Changing a nanobody against a cold-shock protein

The target is the cold-shock protein of Desulfonema ishimotonii: MMIGRVKWFNKDKGYGFIETETYQHVFVHYTCIENGCGIQGLQENEQVMIDEIRRSVQGLQATQVRRVKMRA

The starting nanobody, numbered sequentially rather than by an antibody scheme, is: DVQLVESGGGLVQPGGSLRLSCAASESISSLIYLAWYRQGPGEQRELVAVIFSDGDTYYADSVKGRFTISRDNAKNMVYLLMSNLRPEDTAVYYCNRLDADPWGQGTQVTVSS

This is the structural model for those sequences.
Amino acid sequence: MMIGRVKWFNKDKGYGFIETETYQHVFVHYTCIENGCGIQGLQENEQVMIDEIRRSVQGLQATQVRRVKMRA
Amino acid sequence: DVQLVESGGGLVQPGGSLRLSCAASESISSLIYLAWYRQGPGEQRELVAVIFSDGDTYYADSVKGRFTISRDNAKNMVYLLMSNLRPEDTAVYYCNRLDADPWGQGTQVTVSS
């Protein structure tokens, strides 16, 4: 479990990657975002909580991500 | 396991150009994303560019407009065309998936007058 910042997200295709506080890069698919808003998932520079990461042949993949709720 | 071997580095003058190559041991057509990273002396490894299987690209702000990532699935190759090189681009360049172990040997790029 760690905090990350969305570096890039393709809202048309529903995937992107997150940069962690240690500068690791983790792929994310919108289906792995808890209570996400469908394919449009995440916004660039949004802080997120990465609850689970899996290492695969594709590299690091987030398997569970939560949006950090911010109140004004 | 896909092995990625970097080549094409060298010594180049500021403002020059260089094309790096990344040869894959297996077909890259099944890989969703491929990336170039670099690590300067005493620095953390940083992401430079990503190319996705559908052709989308991402570039770090420090190289945007100067570097171009591309892939040739038929030849199992990924390329990084570097233009208008600066001394701060000096680094060992690595081809990989997003932070996948193991990393290759890399290829040294040195930009110096």

All structures and binding effects here are computed rather than measured, and may be mistaken.

In the starting design, which is the first parent, Tyr58 of CDR2 rests against target Trp8 and Phe17, while Ser30 and Asp101 only graze the target. Is the Ser30→Ala + Tyr58→Leu + Asp101→Glu mutant predicted to gain or lose affinity?

Result: It loses much of its predicted affinity, and no reliable complex emerges. Removing the ring of Tyr58 from two target aromatics is the likeliest cause, though the changes are not separated.

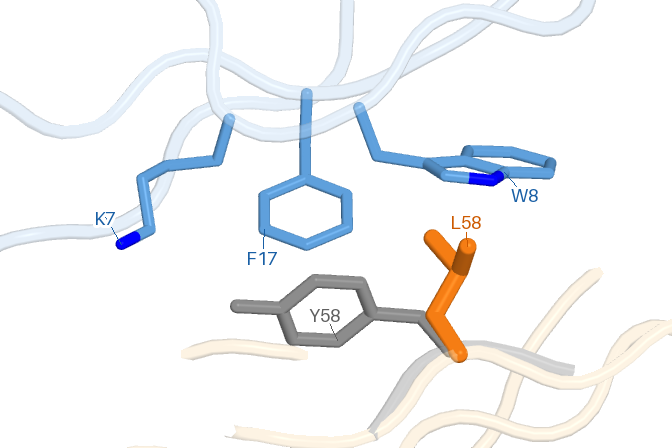
Tyr58→Leu is overlaid on the parent's pose near target Lys7, Trp8 and Phe17, with the old side chain gray, the new one orange and target residues blue. Here and below, any dashes link polar atoms that lie close in one sampled model; the text follows the consensus of the predictions, so the two can differ.

The binder's Arg97, in CDR3, hydrogen-bonds to the backbone of target Val57 and leans on Gln58. Is predicted binding lower or higher after Arg97→Lys?

Result: Neither; it is essentially the same, and the parent stays. Lysine keeps both contacts and also packs against target Val57, so one long, positive side chain apparently substitutes for the other.

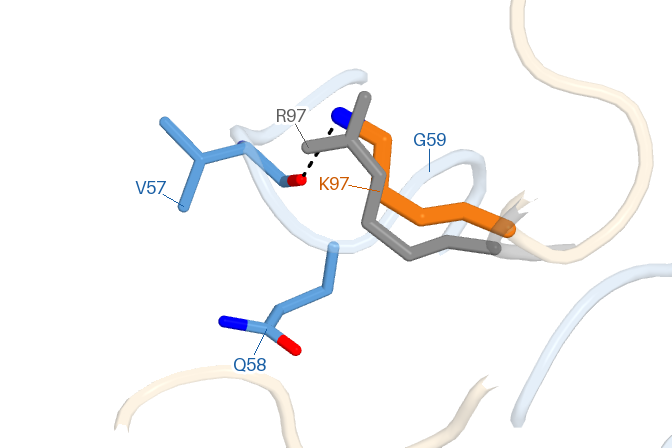
Arg97→Lys is shown with target Val57, Gln58 and Gly59.

Asp54 in CDR2 forms a salt bridge with target Lys13 and a hydrogen bond to Tyr15, while Leu98 in CDR3 sits against target Phe17 and His25. Is Asp54→Trp + Leu98→Tyr expected to weaken or strengthen binding?

Result: It greatly weakens predicted binding and leaves the binder's placement uncertain. Either bulky ring may be hard to accommodate, but neither can be singled out.

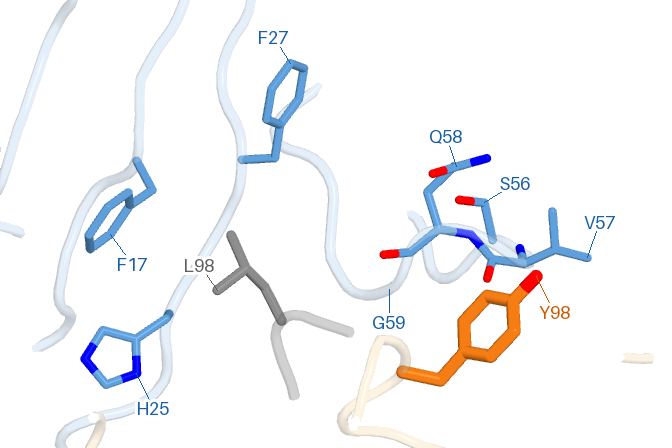
Leu98→Tyr is overlaid on the parent's pose among target Phe17, His25, Phe27 and Ser56 through Gly59.

Tyr33 in CDR1 touches target Phe27 and Gln58. Asp56 in CDR2 lies against target Trp8, hydrogen-bonds to Asn10 and Tyr15, and pairs with Lys13. Is the Tyr33→Arg + Asp56→Tyr + Arg97→Lys mutant predicted to bind less well than the parent?

Result: Yes, less well, with no dependable model of the complex. Since Arg97→Lys is neutral alone, suspicion falls on losing the binder's Tyr33 ring for a charge, or crowding the polar site of Asp56.

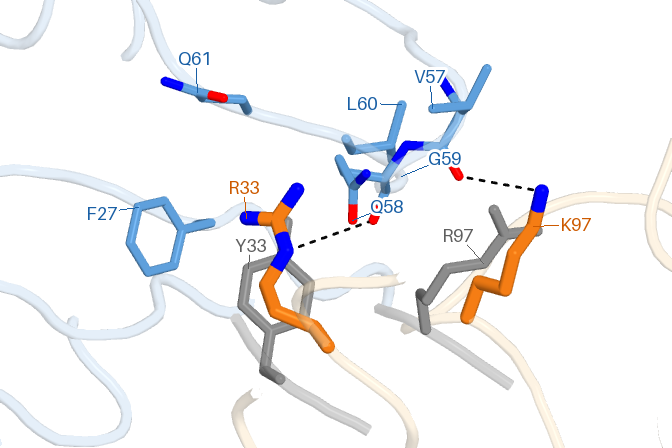
Tyr33→Arg + Arg97→Lys is shown with target Phe27 and Val57 through Gln61.

The binder's Asp56 offers both a charge to target Lys13 and hydrogen bonds to target Asn10 and Tyr15. Does the Asp56→Asn mutant gain or lose predicted affinity?

Result: Neither; predicted affinity is conserved, and the parent is kept. The amide retains both hydrogen bonds, while binder positions 54 and 56 both lose their salt bridges to target Lys13. This suggests that a compact hydrogen-bonding group matters more here than charge.

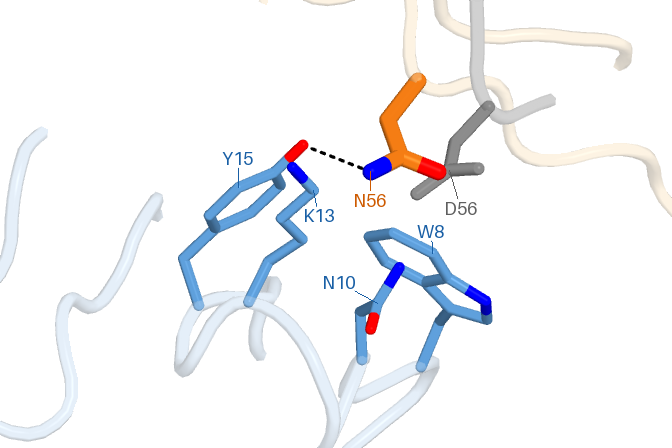
Asp56→Asn is shown with target Trp8, Asn10, Lys13 and Tyr15.

The binder's Asp54 uses its carboxylate to engage target Lys13 and Tyr15. Does Asp54→Leu weaken or strengthen modelled binding?

Result: It strengthens modelled binding, and this mutant becomes the parent. Leu54 packs against target Tyr15 and hydrogen-bonds to Lys13 through its own backbone. Elsewhere, binder Tyr37 gains contact with target His25 and binder Phe52 with target Phe17, while some contacts with target Gln58 lapse. Nonpolar packing and the accompanying adjustment seem to outweigh the salt bridge, which may be worth little in competition with water.

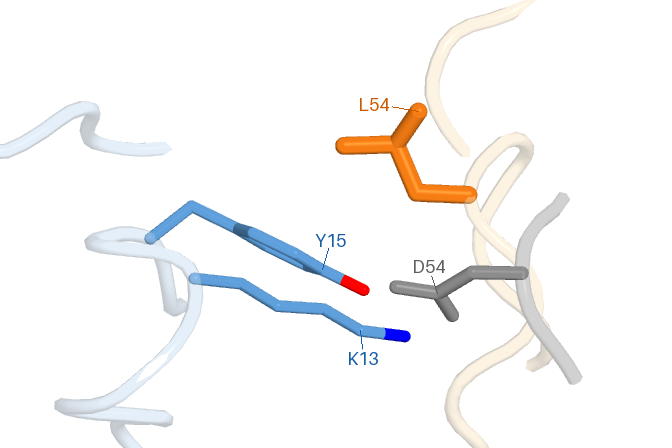
Asp54→Leu is shown with target Lys13 and Tyr15.

In this parent, Ile32 of CDR1 touches target Phe27, Gln58 and Gln61 and shares a backbone hydrogen bond with Gln58. Binder Arg97 brushes target Ser56 and Val57, and binder Leu98 meets target His25, Gly59 and Leu60. Is computed binding lower or higher after Ile32→Pro + Arg97→Ser + Leu98→Asn?

Result: Computed binding is far lower, and the binder cannot be placed reliably. Proline lacks a backbone NH and asparagine replaces a greasy side chain with a polar one, so both loops may lose their hold.

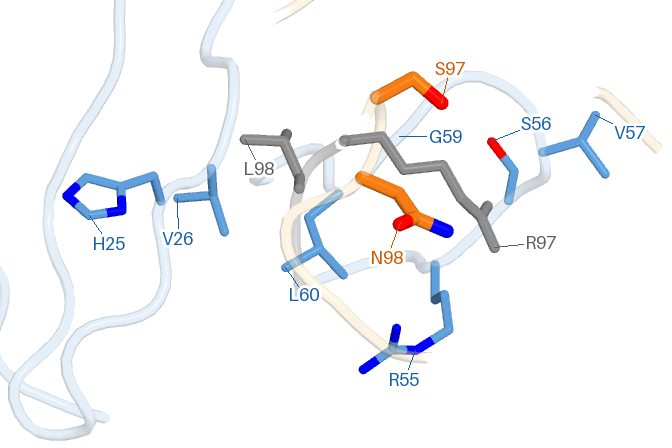
Leu98→Asn + Arg97→Ser is shown with target His25, Ser56, Val57, Gly59 and Leu60.

Phe52 in CDR2 nestles among target Trp8, Tyr15, Phe17 and Phe27. Binder Leu31 skims target Val57 and Gln58, and binder Asp99 rests on target Gln24. Is the Leu31→Met + Phe52→Ile + Asp99→Asn mutant expected to bind less well than the parent?

Result: Yes, it is predicted to bind far less well. Ile52 reaches target Trp8 and Tyr15 but neither phenylalanine, and the other new residues make only glancing contact. Poorer coverage of the aromatic patch is the probable, though unisolated, cause.

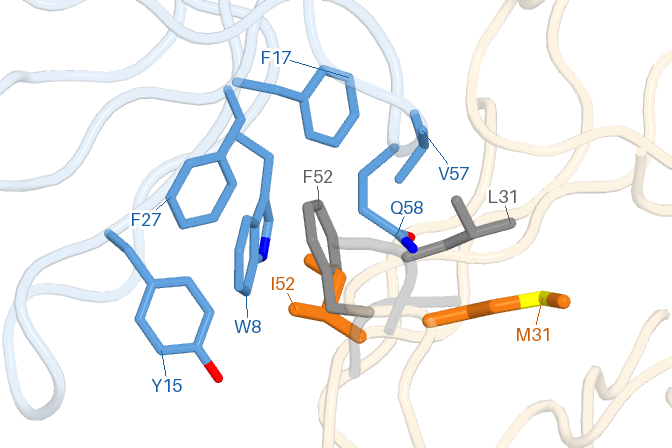
Phe52→Ile + Leu31→Met is shown with target Trp8, Tyr15, Phe17, Phe27, Val57 and Gln58.

Ser30 and Leu31 of CDR1 lie at the fringe near target Gln58, and Asp99 of CDR3 contacts target Gln24. Does the Ser30→Leu + Leu31→Phe + Asp99→Ala mutant gain or lose computed affinity?

Result: It gains computed affinity, and all three changes pass into the new parent. Leu30 and Phe31 only brush target Val57 and Gln58, and Ala99 scarcely reaches target Gln24 and His25. The contacts do not explain the gain.

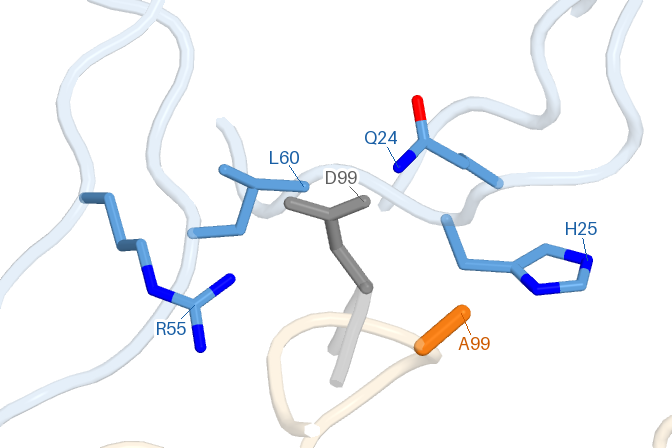
Asp99→Ala is shown with target Gln24, His25, Arg55 and Leu60.

The binder's Ile32 still lies against target Phe27, Gln58 and Gln61. Is predicted binding lower or higher after Ile32→Asn?

Result: Predicted binding is lower. Asn32 keeps the packing and backbone hydrogen bond with target Gln58 but lets go of Phe27 and Gln61. The nonpolar side chain therefore appears to contribute something the backbone bond cannot supply.

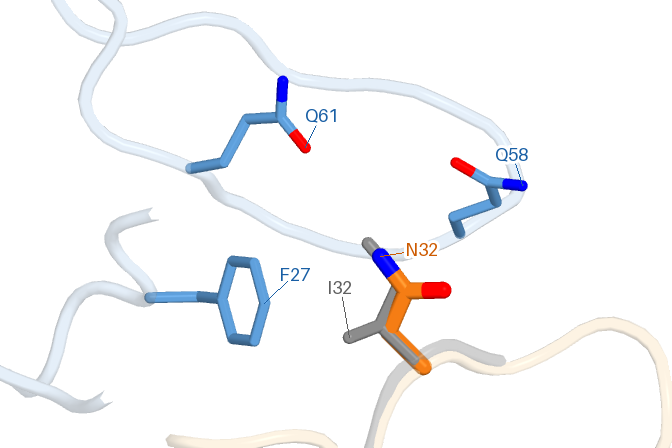
Ile32→Asn is shown with target Phe27, Gln58 and Gln61.

The parent's Leu98 now contacts target Phe17 and His25. Is Leu98→Phe predicted to weaken or strengthen binding?

Result: Neither; predicted binding is steady, so leucine stays. Phe98 keeps both partners, reaches target Val26 and forms a backbone hydrogen bond with His25, while framework Gln44 loses touch with target Tyr23. There seems to be room for a ring, but added contacts need not bring a net benefit.

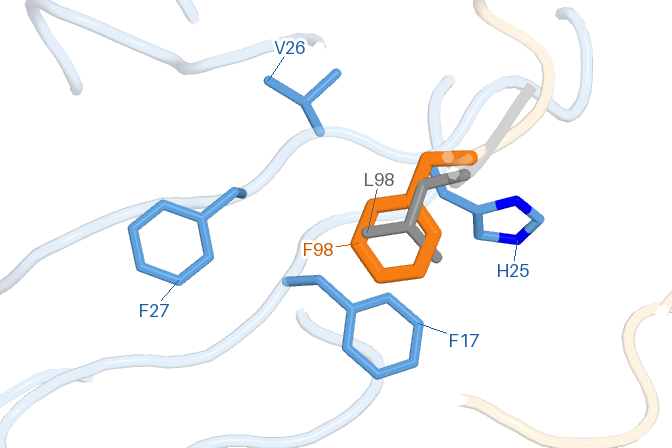
Leu98→Phe is shown with target Phe17, His25, Val26 and Phe27.

Binder Ile32 holds the backbone of target Gln58, binder Asp56 bonds to target Asn10, Lys13 and Tyr15, and Asp101 of CDR3 now forms a salt bridge with target Arg55. Is the Ile32→Pro + Asp56→Tyr + Asp101→Leu mutant predicted to bind less well than the parent?

Result: Yes, far less well, and the prediction yields no trustworthy arrangement. Each change could break a different polar interaction, so the blame cannot be apportioned.

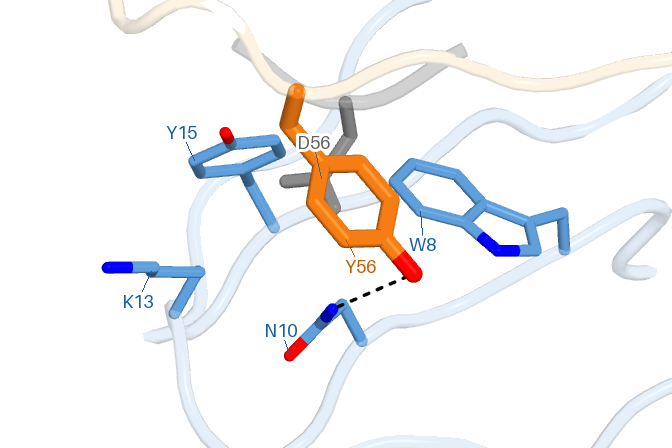
Asp56→Tyr is shown with target Trp8, Asn10, Lys13 and Tyr15.

The parent's Arg97 hydrogen-bonds to the backbones of target Ser56 and Val57, though it lies near the like charge of target Arg55. Its Ile32 spans target Phe27, Gln58 and Gln61. Does the Ile32→Asn + Arg97→Leu mutant gain or lose modelled affinity?

Result: It loses a great deal of modelled affinity. Asn32 misses target Gln61, and Leu97 merely grazes target Val57 and Gly59. The drop exceeds that for Ile32→Asn alone, suggesting that the arginine's hydrogen bonds are worth more than relief from charge repulsion.

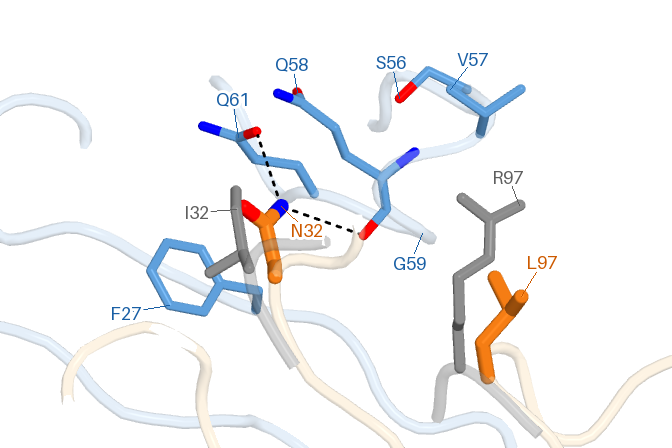
Ile32→Asn + Arg97→Leu is shown with target Phe27, Ser56 through Gly59, and Gln61.

Binder Tyr33 covers target Phe27, Gly59 and Leu60 and hydrogen-bonds to the Leu60 backbone. Ala100 of CDR3 touches target Leu60 and bonds through its backbone to target Arg55. Does Tyr33→Ala + Ala100→Pro weaken or strengthen predicted binding?

Result: It strengthens predicted binding, and this mutant becomes the parent. Ala33 has no lasting contact, but Pro100 fits against target Gln24, Arg55 and Leu60, and binder Leu98 gains a backbone hydrogen bond with target Leu60. Removing the ring may make room for CDR3 while proline stiffens it, although neither change is tested alone.

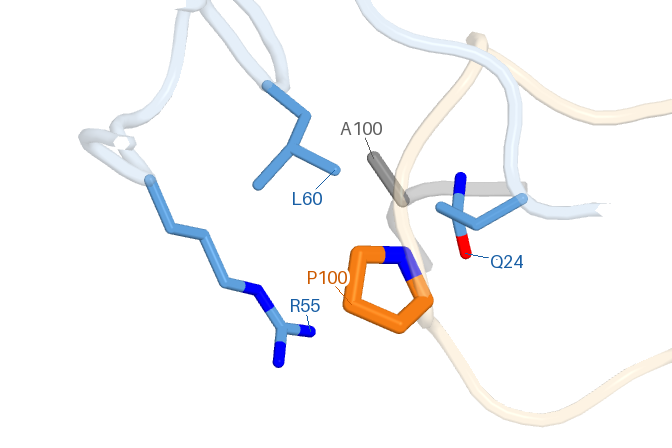
Ala100→Pro is shown with target Gln24, Arg55 and Leu60.

Binder Phe52 spans the target's aromatic patch, binder Tyr58 lies on target Lys7, Trp8 and Phe17, and binder Leu98 pairs with the backbone of target Leu60. Is the Phe52→Ile + Tyr58→Met + Leu98→Thr mutant expected to bind less well than the parent?

Result: Yes, predicted binding falls steeply. Ile52 loses target Trp8 and Phe27, Met58 trades target Lys7 and Phe17 for Tyr15, and Thr98 shifts to target Phe17, Gln24 and His25. The rearrangement suggests that aliphatic side chains stand in poorly for the flat CDR2 rings, though Thr98 may share responsibility.

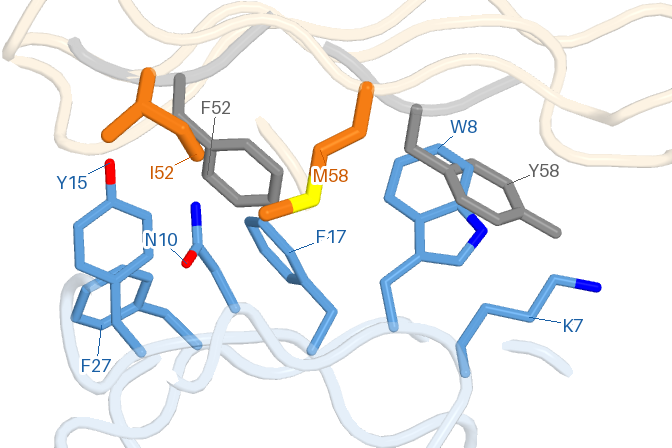
Phe52→Ile + Tyr58→Met is shown with target Lys7, Trp8, Asn10, Tyr15, Phe17 and Phe27.

The parent's Ile32 touches target Phe27, Gln58 and Gln61, while its Ala33 has no steady partner. Is computed binding lower or higher after Ile32→Asn + Ala33→Tyr?

Result: Computed binding is much lower. Asn32 gives up target Gln61. Tyr33 reaches target Phe27 and the His25 backbone, but binder Leu98 and Pro100 both lose target Leu60. This fits the idea that the tyrosine competes with CDR3 for space, adding to the cost of Asn32.

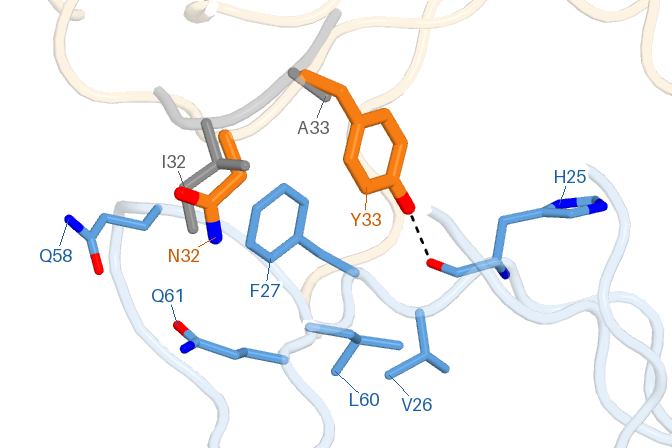
Ile32→Asn + Ala33→Tyr is shown with target His25, Phe27, Gln58, Leu60 and Gln61.

Binder Phe31 skims target Val57 and Gln58, and binder Leu54 rests on target Tyr15 with a backbone bond to Lys13. Does the Phe31→Leu + Leu54→Asp mutant gain or lose predicted affinity?

Result: It loses predicted affinity heavily. Leu31 settles on target Gln58 and Asp54 recovers its bonds to target Lys13 and Tyr15, but binder Asp56 loses its packing and backbone bond with that tyrosine. Together with the earlier single change, this points to a preference for leucine at 54, though position 31 may contribute.

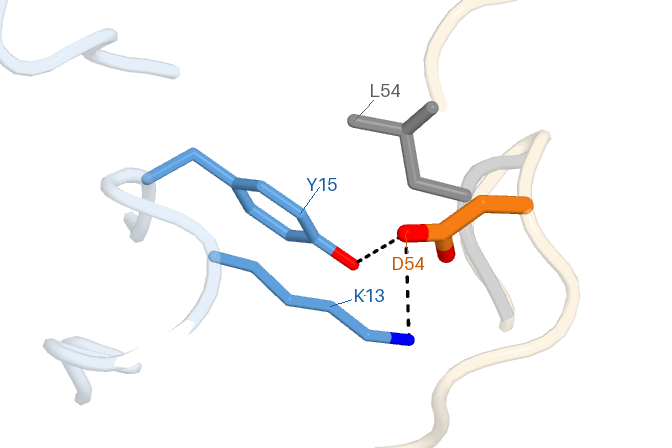
Leu54→Asp is shown with target Lys13 and Tyr15.

The best design carries Ser30→Leu + Leu31→Phe + Tyr33→Ala + Asp54→Leu + Asp99→Ala + Ala100→Pro. Its interface is confidently modelled, and it is predicted to bind far better than the start.

Its sequence is: DVQLVESGGGLVQPGGSLRLSCAASESISLFIALAWYRQGPGEQRELVAVIFSLGDTYYADSVKGRFTISRDNAKNMVYLLMSNLRPEDTAVYYCNRLAPDPWGQGTQVTVSS

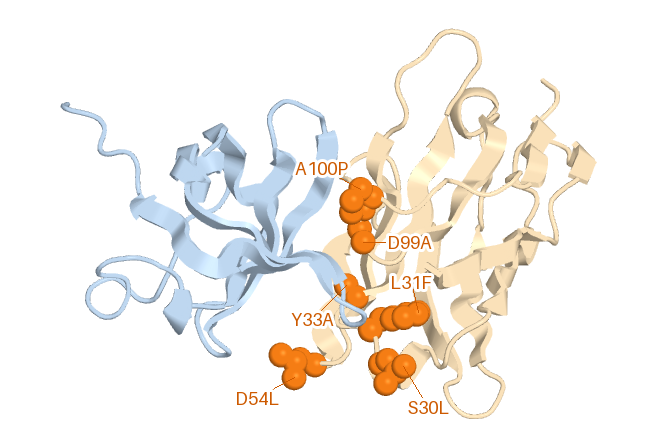
The whole final complex shows the target in pale blue and the binder in pale orange, with side chains that differ from the start as orange spheres.

The predictions favor a binder that covers the target's Trp8, Tyr15, Phe17 and Phe27 with aromatic rings at binder positions 52 and 58, flanked by nonpolar Ile32 and Leu54. The binder's Tyr37, Leu47 and Val50 support this surface but are untested. Position 56 suits a compact hydrogen-bonding residue, aspartate or asparagine. In CDR3, the predictions favor arginine or lysine at 97 to reach the target's backbone, leucine or phenylalanine at 98, and proline at 100 paired with a small residue at 33 in CDR1. Binder Leu30, Phe31 and Ala99 help as a group, for unclear reasons.

The predictions disfavor asparagine at binder position 32 and aspartate at 54, despite its salt bridge. On the weaker evidence of combined changes, they also argue against proline at 32, tyrosine at 56, leucine or serine at 97, and removing the rings at 52 and 58.